# Designing an antibody against a rhodanese-like domain

This site asks an antibody to solve two chemical problems at once: covering exposed tryptophans while accommodating the charged side chains around them. The target is a rhodanese-like domain-containing protein from a Gammaproteobacteria bacterium.

Target: MTSRLNAYWPRLAGLFLLGVIGFAAHAGEEGESPPSVEGATTIDIPEAQRLHAAGVKFIDVRNPRLFARRHVPGAIHLNLTDDFNLANLSATVGKDEPFVIYCSGITCSRSSDAAAWAVEWGFSQVKYFREGMAGWRDAGLPMVTSDD

Starting antibody Fv: VH: QVQLVQSGAEVKKPGSSVKVSCKASGGTNSNYVVGWVRQAPGQGLEWVGSVTTVISLTNYARKFQGRVTITADKSSNIAYMELTSLRFEDTAVYYCARSGDPPSLDSPSDYKRELDVWGQGTTVTVSS VL: QSALTQPPSASGSPGQSVTISCTGTYNDDDDDNYVSWYQQHAGKVPKLMIFEVSKRPSGVPDRFSGSKSGNTASLTVSGLQAEDEADYYCSSSRGISFRLVFGGGTKLTVL

This is the structural model for those sequences.
Amino acid sequence: MTSRLNAYWPRLAGLFLLGVIGFAAHAGEEGESPPSVEGATTIDIPEAQRLHAAGVKFIDVRNPRLFARRHVPGAIHLNLTDDFNLANLSATVGKDEPFVIYCSGITCSRSSDAAAWAVEWGFSQVKYFREGMAGWRDAGLPMVTSDD
Amino acid sequence: QVQLVQSGAEVKKPGSSVKVSCKASGGTNSNYVVGWVRQAPGQGLEWVGSVTTVISLTNYARKFQGRVTITADKSSNIAYMELTSLRFEDTAVYYCARSGDPPSLDSPSDYKRELDVWGQGTTVTVSS
Amino acid sequence: QSALTQPPSASGSPGQSVTISCTGTYNDDDDDNYVSWYQQHAGKVPKLMIFEVSKRPSGVPDRFSGSKSGNTASLTVSGLQAEDEADYYCSSSRGISFRLVFGGGTKLTVL
Repeated sequence: MTSRLNAYWPRLAGLFLLGVIGFAAHAGEEGESPPSVEGATTIDIPEAQRLHAAGVKFIDVRNPRLFARRHVPGAIHLNLTDDFNLANLSATVGKDEPFVIYCSGITCSRSSDAAAWAVEWGFSQVKYFREGMAGWRDAGLPMVTSDD
Repeated sequence: QVQLVQSGAEVKKPGSSVKVSCKASGGTNSNYVVGWVRQAPGQGLEWVGSVTTVISLTNYARKFQGRVTITADKSSNIAYMELTSLRFEDTAVYYCARSGDPPSLDSPSDYKRELDVWGQGTTVTVSS
Repeated sequence: QSALTQPPSASGSPGQSVTISCTGTYNDDDDDNYVSWYQQHAGKVPKLMIFEVSKRPSGVPDRFSGSKSGNTASLTVSGLQAEDEADYYCSSSRGISFRLVFGGGTKLTVL
């Protein structure tokens, strides 16, 4: 007697959502930035730390208030809604030079937007640091803060 | 004066697809964003998605990901929205709308966020 | 379900002022100067009334004004007239790549 389980299982529609969610959930969930950006490389916290230690440039695309409050040491501020454009990015990094784009973390869409535009402008070594400032802070990594 | 003219009303069966066109009258090849907004009977405005025509960059509302494809043909100034696996709740008026031309294609911050020109709407009815 | 919250209805008598709220516009990562308001009369297409929080397109009367404080944007209609009876929607941008969000709408009734 299993026919009523199918009738009362709105989660059979959820099975189709799980299939869609397998890709689209991370790219399309409200409140979460995409897990990847075409043409960019998604990096985790250990890789971000390694690239930072190697002197790779970090581009902070957050608003000025958040940047002033705290940021990755040596990060270059290109506010997405103001200073982030082809001219300023080209003046900051070479087209084939690796660089990291970050914002506040998994709930921030600014870094995925910036990465997509950088790829479209022909930057070939875009590193998308999705976990952002929150991940960096939670890992105990050094920060520049407004008290510095 | 830019006007947006949409394709005519569609009656579709559940599980089928619909493709709505949106042509910019005025013949401009300017770069802009075409947004798609729907309104079910008696309901509010709901964002579907957009295309940034110069780079073919699309963004879809979470609800429509996997079922919607938004494209633009720059040579004809026609944008399209295709919605697949239609359901009864997809019955709505589908609007295309446009933001104004940005002064620079290399400055994403110059793109306007307001939808200042609206198409007349395309009624899509999903019915058995 | 919308991430922007509007009251479902509002009302006023001719000549009064009515304010419609839109909550959820602030996001730590977003620029909150991309709030817009749309008017929709029954059976008509939406019309842009306010953009960038407080700017009016040409042809929109100055009795329509917009403002924002913290997480809440407001549309104020002063000198209320019968033709102001319509549905009003706020919208906010979520990033640069045109991720818009609409409020649920407010039906404004002129008594």

All structures and effects here come from computation, not experiment. Numbering is sequential along each chain. Antibody residues are marked heavy or light, and unmarked residues belong to the target. Each mutant is built on and compared with the reference, the best design so far, and only improvements carry forward.

1. Heavy Pro108Lys + light Asp31Gln + light Arg94His may render the antibody far less potent, by prediction, than the reference. Heavy Pro108 originally rests against Trp117 and Trp121, and the mutant cannot be placed reliably. Charged lysine plausibly suits these rings poorly, though any of the swaps could be responsible.

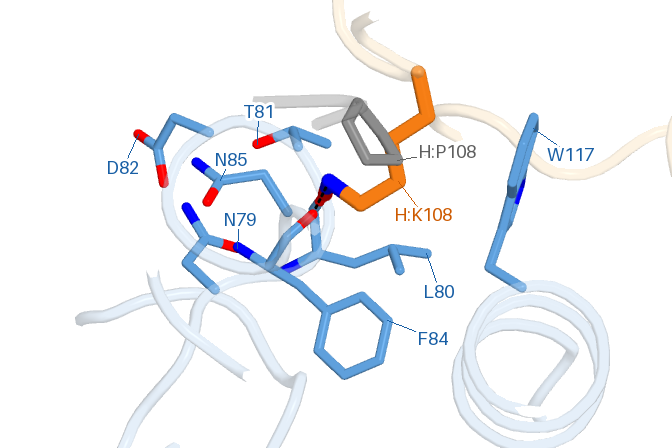
Heavy Pro108Lys near Phe84, Asn85 and Trp117, with the old side chain gray, the new orange and target residues blue. In every panel, a dashed line is a polar contact in that particular model; only those that persist from model to model count as bonds in the text.

2. The affinity of heavy Leu57His + heavy Leu105Phe + heavy Asp106Thr is estimated to be lower than the reference's. Histidine gains a hydrogen bond to Asp113, but heavy position 106 loses its backbone pairing with Leu86. Light-chain bonds also disappear as the antibody shifts, and the losses apparently outweigh the gains.

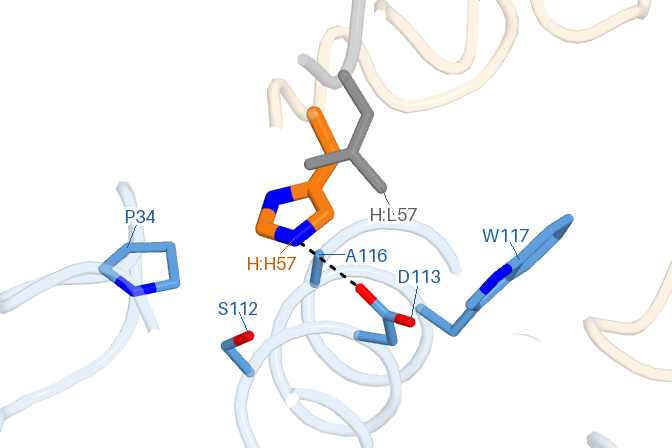
Heavy Leu57His beside Ser112, Asp113 and Ala116.

3. The predicted effect of heavy Ser109Asp + light Asp29Gly + light Ser97Arg is to reduce binding greatly. In the reference, these positions contact Thr81, Ser104 and Asp113, respectively, the last two through hydrogen bonds. No dependable arrangement emerges for the mutant, so the cause remains unresolved.

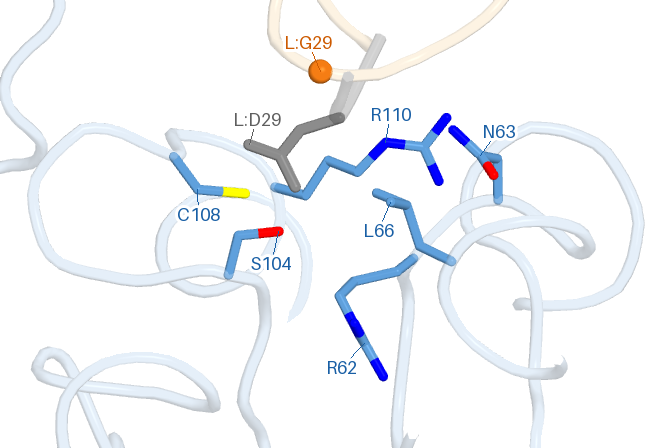
Light Asp29Gly near Ser104, Cys108 and Arg110.

4. Heavy Ile55Met + light Asp29Leu is expected to bind less strongly. Methionine keeps the old packing and adds Ala116, but leucine abandons Ser104, Cys108 and Arg110. A hydrocarbon side chain cannot reproduce aspartate's hydrogen bonding, which may explain the decline.

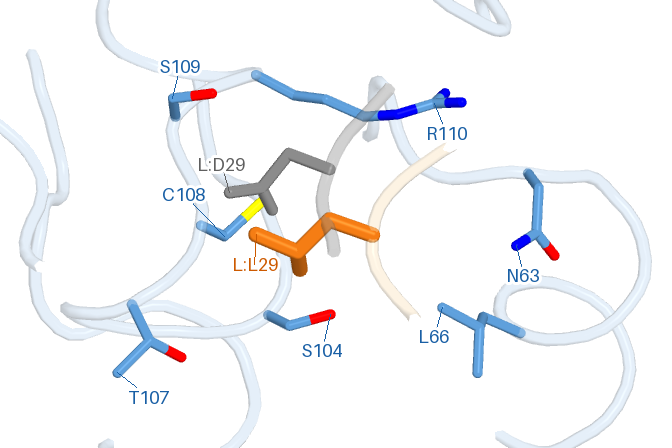
Light Asp29Leu near Ser104, Cys108 and Arg110.

5. Heavy Asn31Gly + heavy Asp106Leu + heavy Ser107Asn is predicted to make the antibody less potent. Leucine preserves the backbone bond to Leu86, and the new asparagine hydrogen-bonds to Asn85. These contacts do not explain the setback.

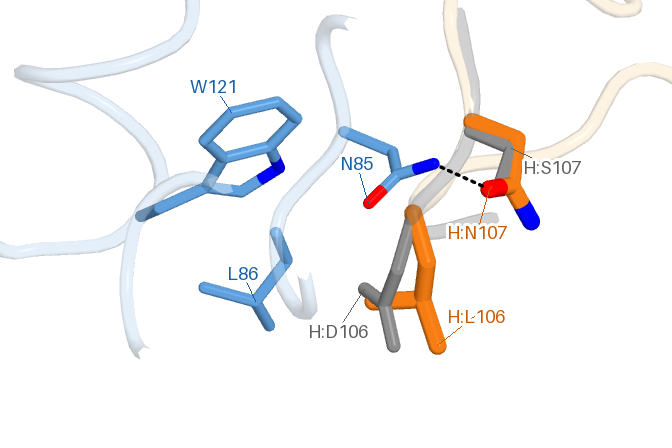
Heavy Asp106Leu + heavy Ser107Asn with Asn85, Leu86 and Trp121.

6. Estimated affinity for heavy Ser107His + heavy Ser109Asn + light Gly95Asn is far below the reference's. The original small residues lie by Asn85, Thr81 and Asp113, respectively. Enlarging all three may crowd the interface, but there is no trustworthy mutant structure to check.

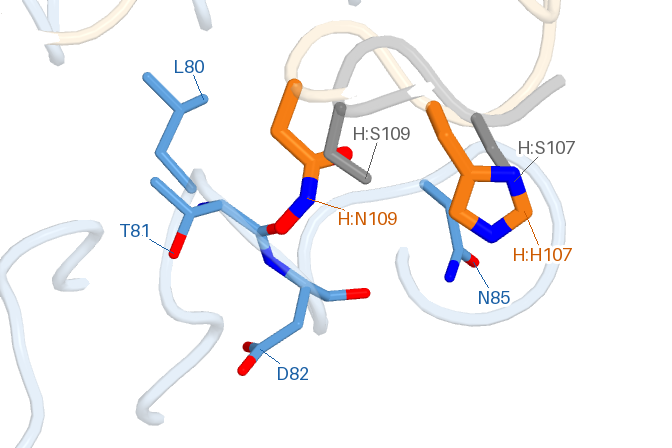
Heavy Ser109Asn + heavy Ser107His near Thr81 and Asn85.

7. The computed effect of heavy Asp110Thr + light Ile96Leu is to improve binding, making this mutant the reference. Leucine keeps the Leu80 packing and the backbone bond to Asp113, but no longer leans on Trp117. Heavy position 110 has no lasting contact before or after, so the contacts leave the gain unexplained.

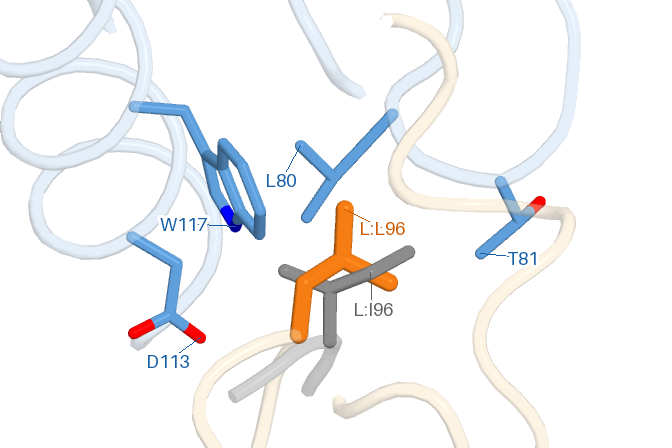
Light Ile96Leu among Leu80, Asp113 and Trp117.

8. Heavy Asp106Glu + light Asp30Thr + light Gly95Ser is expected to bind about as strongly as the reference, which stays. Glutamate conserves both the charge and the backbone pairing with Leu86, while the new light-chain residues only graze the target.

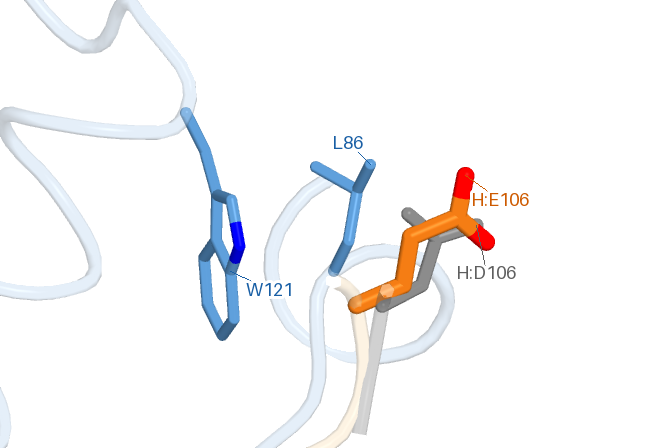
Heavy Asp106Glu beside Leu86 and Trp121.

9. Heavy Leu57Val + heavy Leu105Tyr + heavy Ser107Asn is predicted to render the antibody more potent, and becomes the reference. Where leucine only brushes the tryptophans, tyrosine lies against Glu120 and Trp121, with a backbone hydrogen bond to the latter. Asparagine settles against Asn85. The broad aromatic ring plausibly helps, although no swap is tested alone.

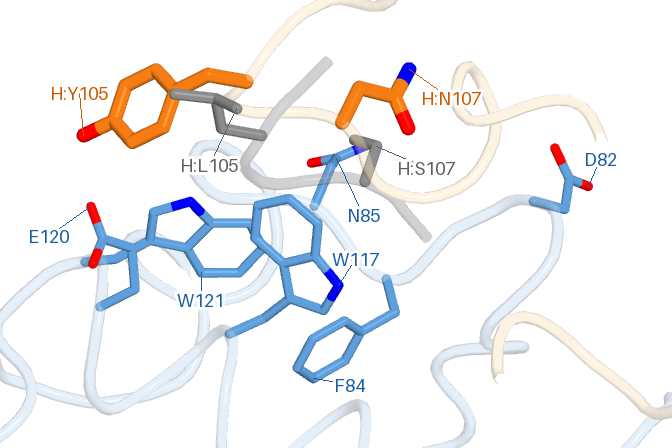
Heavy Leu105Tyr + heavy Ser107Asn near Asn85, Glu120 and Trp121, with the old antibody overlaid on the new pose.

10. The affinity of heavy Thr53Val + heavy Val54Ile is estimated to be lower than the reference's. Heavy position 54 keeps Trp117 but loses Glu120, while heavy position 53 stays out of steady contact. A new salt bridge from light Asp31 to Arg110 apparently does not compensate.

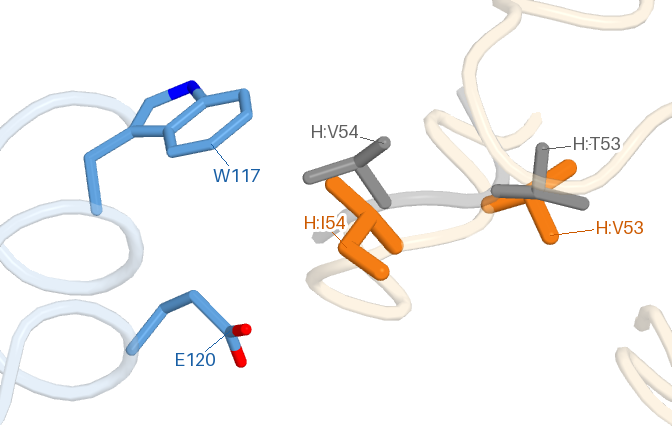
Heavy Val54Ile + heavy Thr53Val with Trp117 and Glu120.

11. The modelled effect of heavy Val54Ile + heavy Pro103Ile + heavy Glu114Ala is to improve binding, and all three swaps carry forward. Heavy Ile103 reaches Trp117, which proline does not, and heavy Ile54 now retains both Trp117 and Glu120. Heavy position 114 remains off the interface. Aliphatic packing around the tryptophan may help, even though heavy Tyr111 lets go of it.

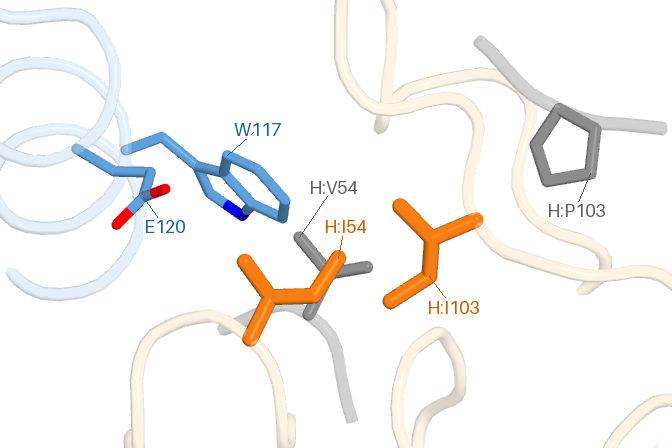
Heavy Val54Ile + heavy Pro103Ile with Trp117 and Glu120.

12. Heavy Thr53Val + heavy Thr58Ala + light Phe98Leu is expected to bind far less strongly. None of the original residues consistently touches the target, and the mutant's placement is uncertain. An indirect effect on loop shape is possible.

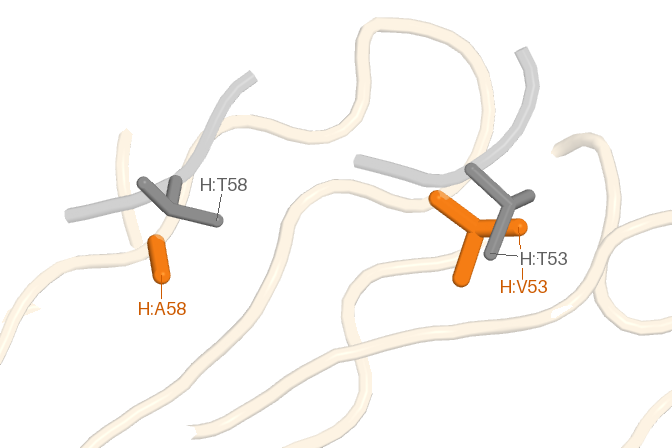
Heavy Thr58Ala + heavy Thr53Val, with no target residue close enough to draw.

13. Heavy Thr53Val + heavy Thr58Ala + heavy Lys112Ser is predicted to leave the antibody far less potent. These positions lack stable contacts before and after, yet the antibody shifts: heavy Ile103 leaves Trp117, and heavy Tyr105 loses its hydrogen bonds to Glu120. The damage appears to travel through the loops.

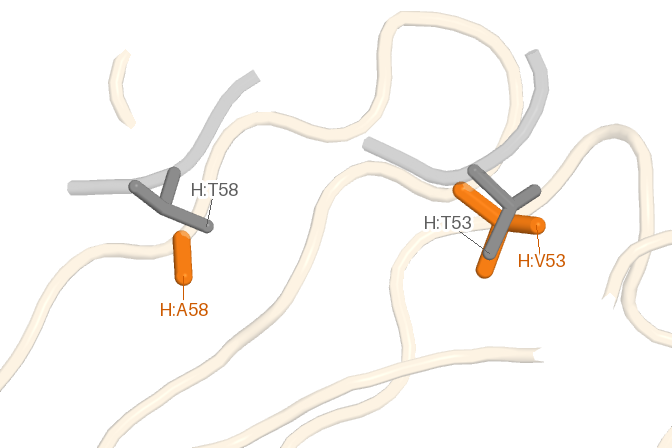
Heavy Thr58Ala + heavy Thr53Val, again with no target residue in range.

14. Estimated affinity for heavy Thr58Ala + heavy Ser99Asn + heavy Lys112Ser is close to that of the reference, which stays. Neither old nor new residues engage the target steadily. Sharing two swaps with the previous mutant, this one casts suspicion on heavy Thr53Val. Threonine's hydroxyl may support its loop in a way valine cannot.

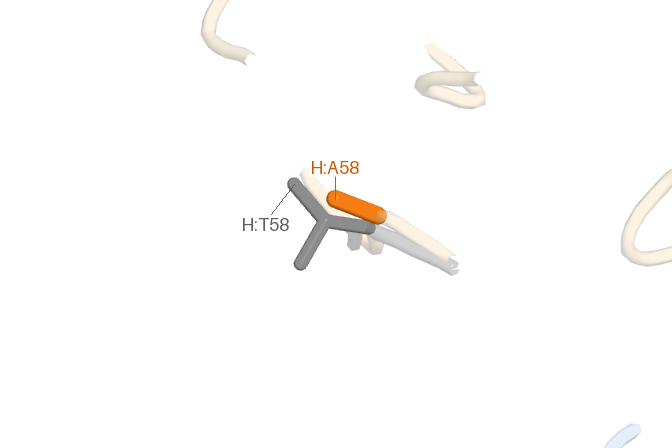
Heavy Thr58Ala, with the old antibody overlaid on the new pose and no target residue nearby.

15. The predicted effect of heavy Ile55Leu + heavy Tyr105Met + light Asp28Glu is to reduce binding. Leucine gives up the packing against Ala116 and Trp117, methionine loses tyrosine's hydrogen bonds to Glu120, and glutamate loses the Arg69 salt bridge. Preserving hydrophobicity or charge seems insufficient when shape changes.

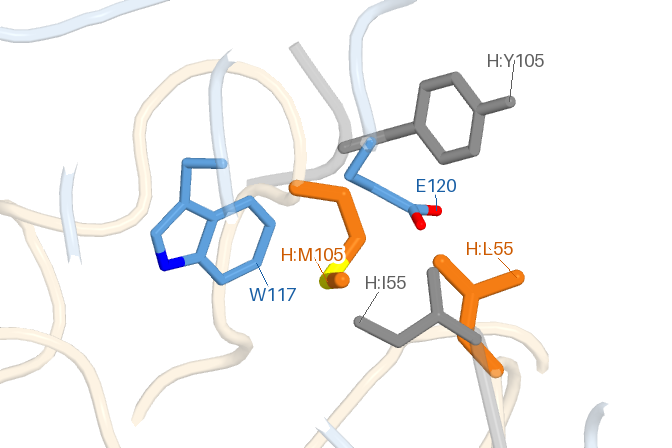
Heavy Tyr105Met + heavy Ile55Leu near Trp117 and Glu120, with the old antibody overlaid on the new pose.

The best design is mutant 11, predicted to bind far better than the start, with a confidently modelled interface. It carries light Ile96Leu and the heavy-chain swaps Val54Ile + Leu57Val + Pro103Ile + Leu105Tyr + Ser107Asn + Asp110Thr + Glu114Ala.

Final design: VH: QVQLVQSGAEVKKPGSSVKVSCKASGGTNSNYVVGWVRQAPGQGLEWVGSVTTIISVTNYARKFQGRVTITADKSSNIAYMELTSLRFEDTAVYYCARSGDPISYDNPSTYKRALDVWGQGTTVTVSS VL: QSALTQPPSASGSPGQSVTISCTGTYNDDDDDNYVSWYQQHAGKVPKLMIFEVSKRPSGVPDRFSGSKSGNTASLTVSGLQAEDEADYYCSSSRGLSFRLVFGGGTKLTVL

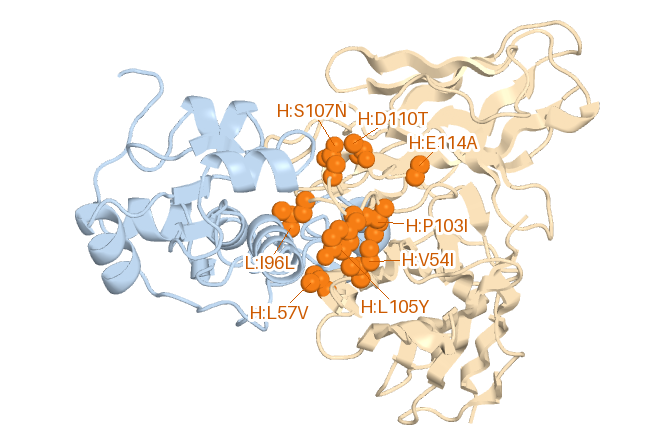
The final complex, with the target pale blue, the antibody pale orange and changed side chains as orange spheres.

The predictions favor a hydrophobic cover over Trp117 and Trp121, built from heavy Ile54, heavy Ile55, heavy Ile103 and heavy Pro108. Heavy Tyr105 completes it, offering both a ring for packing and a hydroxyl suited to Glu120. Alongside, heavy Asp106 pairs its backbone with Leu86, where glutamate also seems tolerated, while heavy Asn107 and the small heavy Ser109 meet Asn85 and Thr81.

On the light chain, they favor polar partners: acidic light Asp28 and light Asp31 for Arg69 and Arg110, and light Ser97 for Asp113. Because swaps come in groups, the cautions are inferences: avoid charge at heavy 108, larger residues at heavy 109, loss of aspartate at light 29, and valine at heavy 53, even though that position makes no lasting target contact.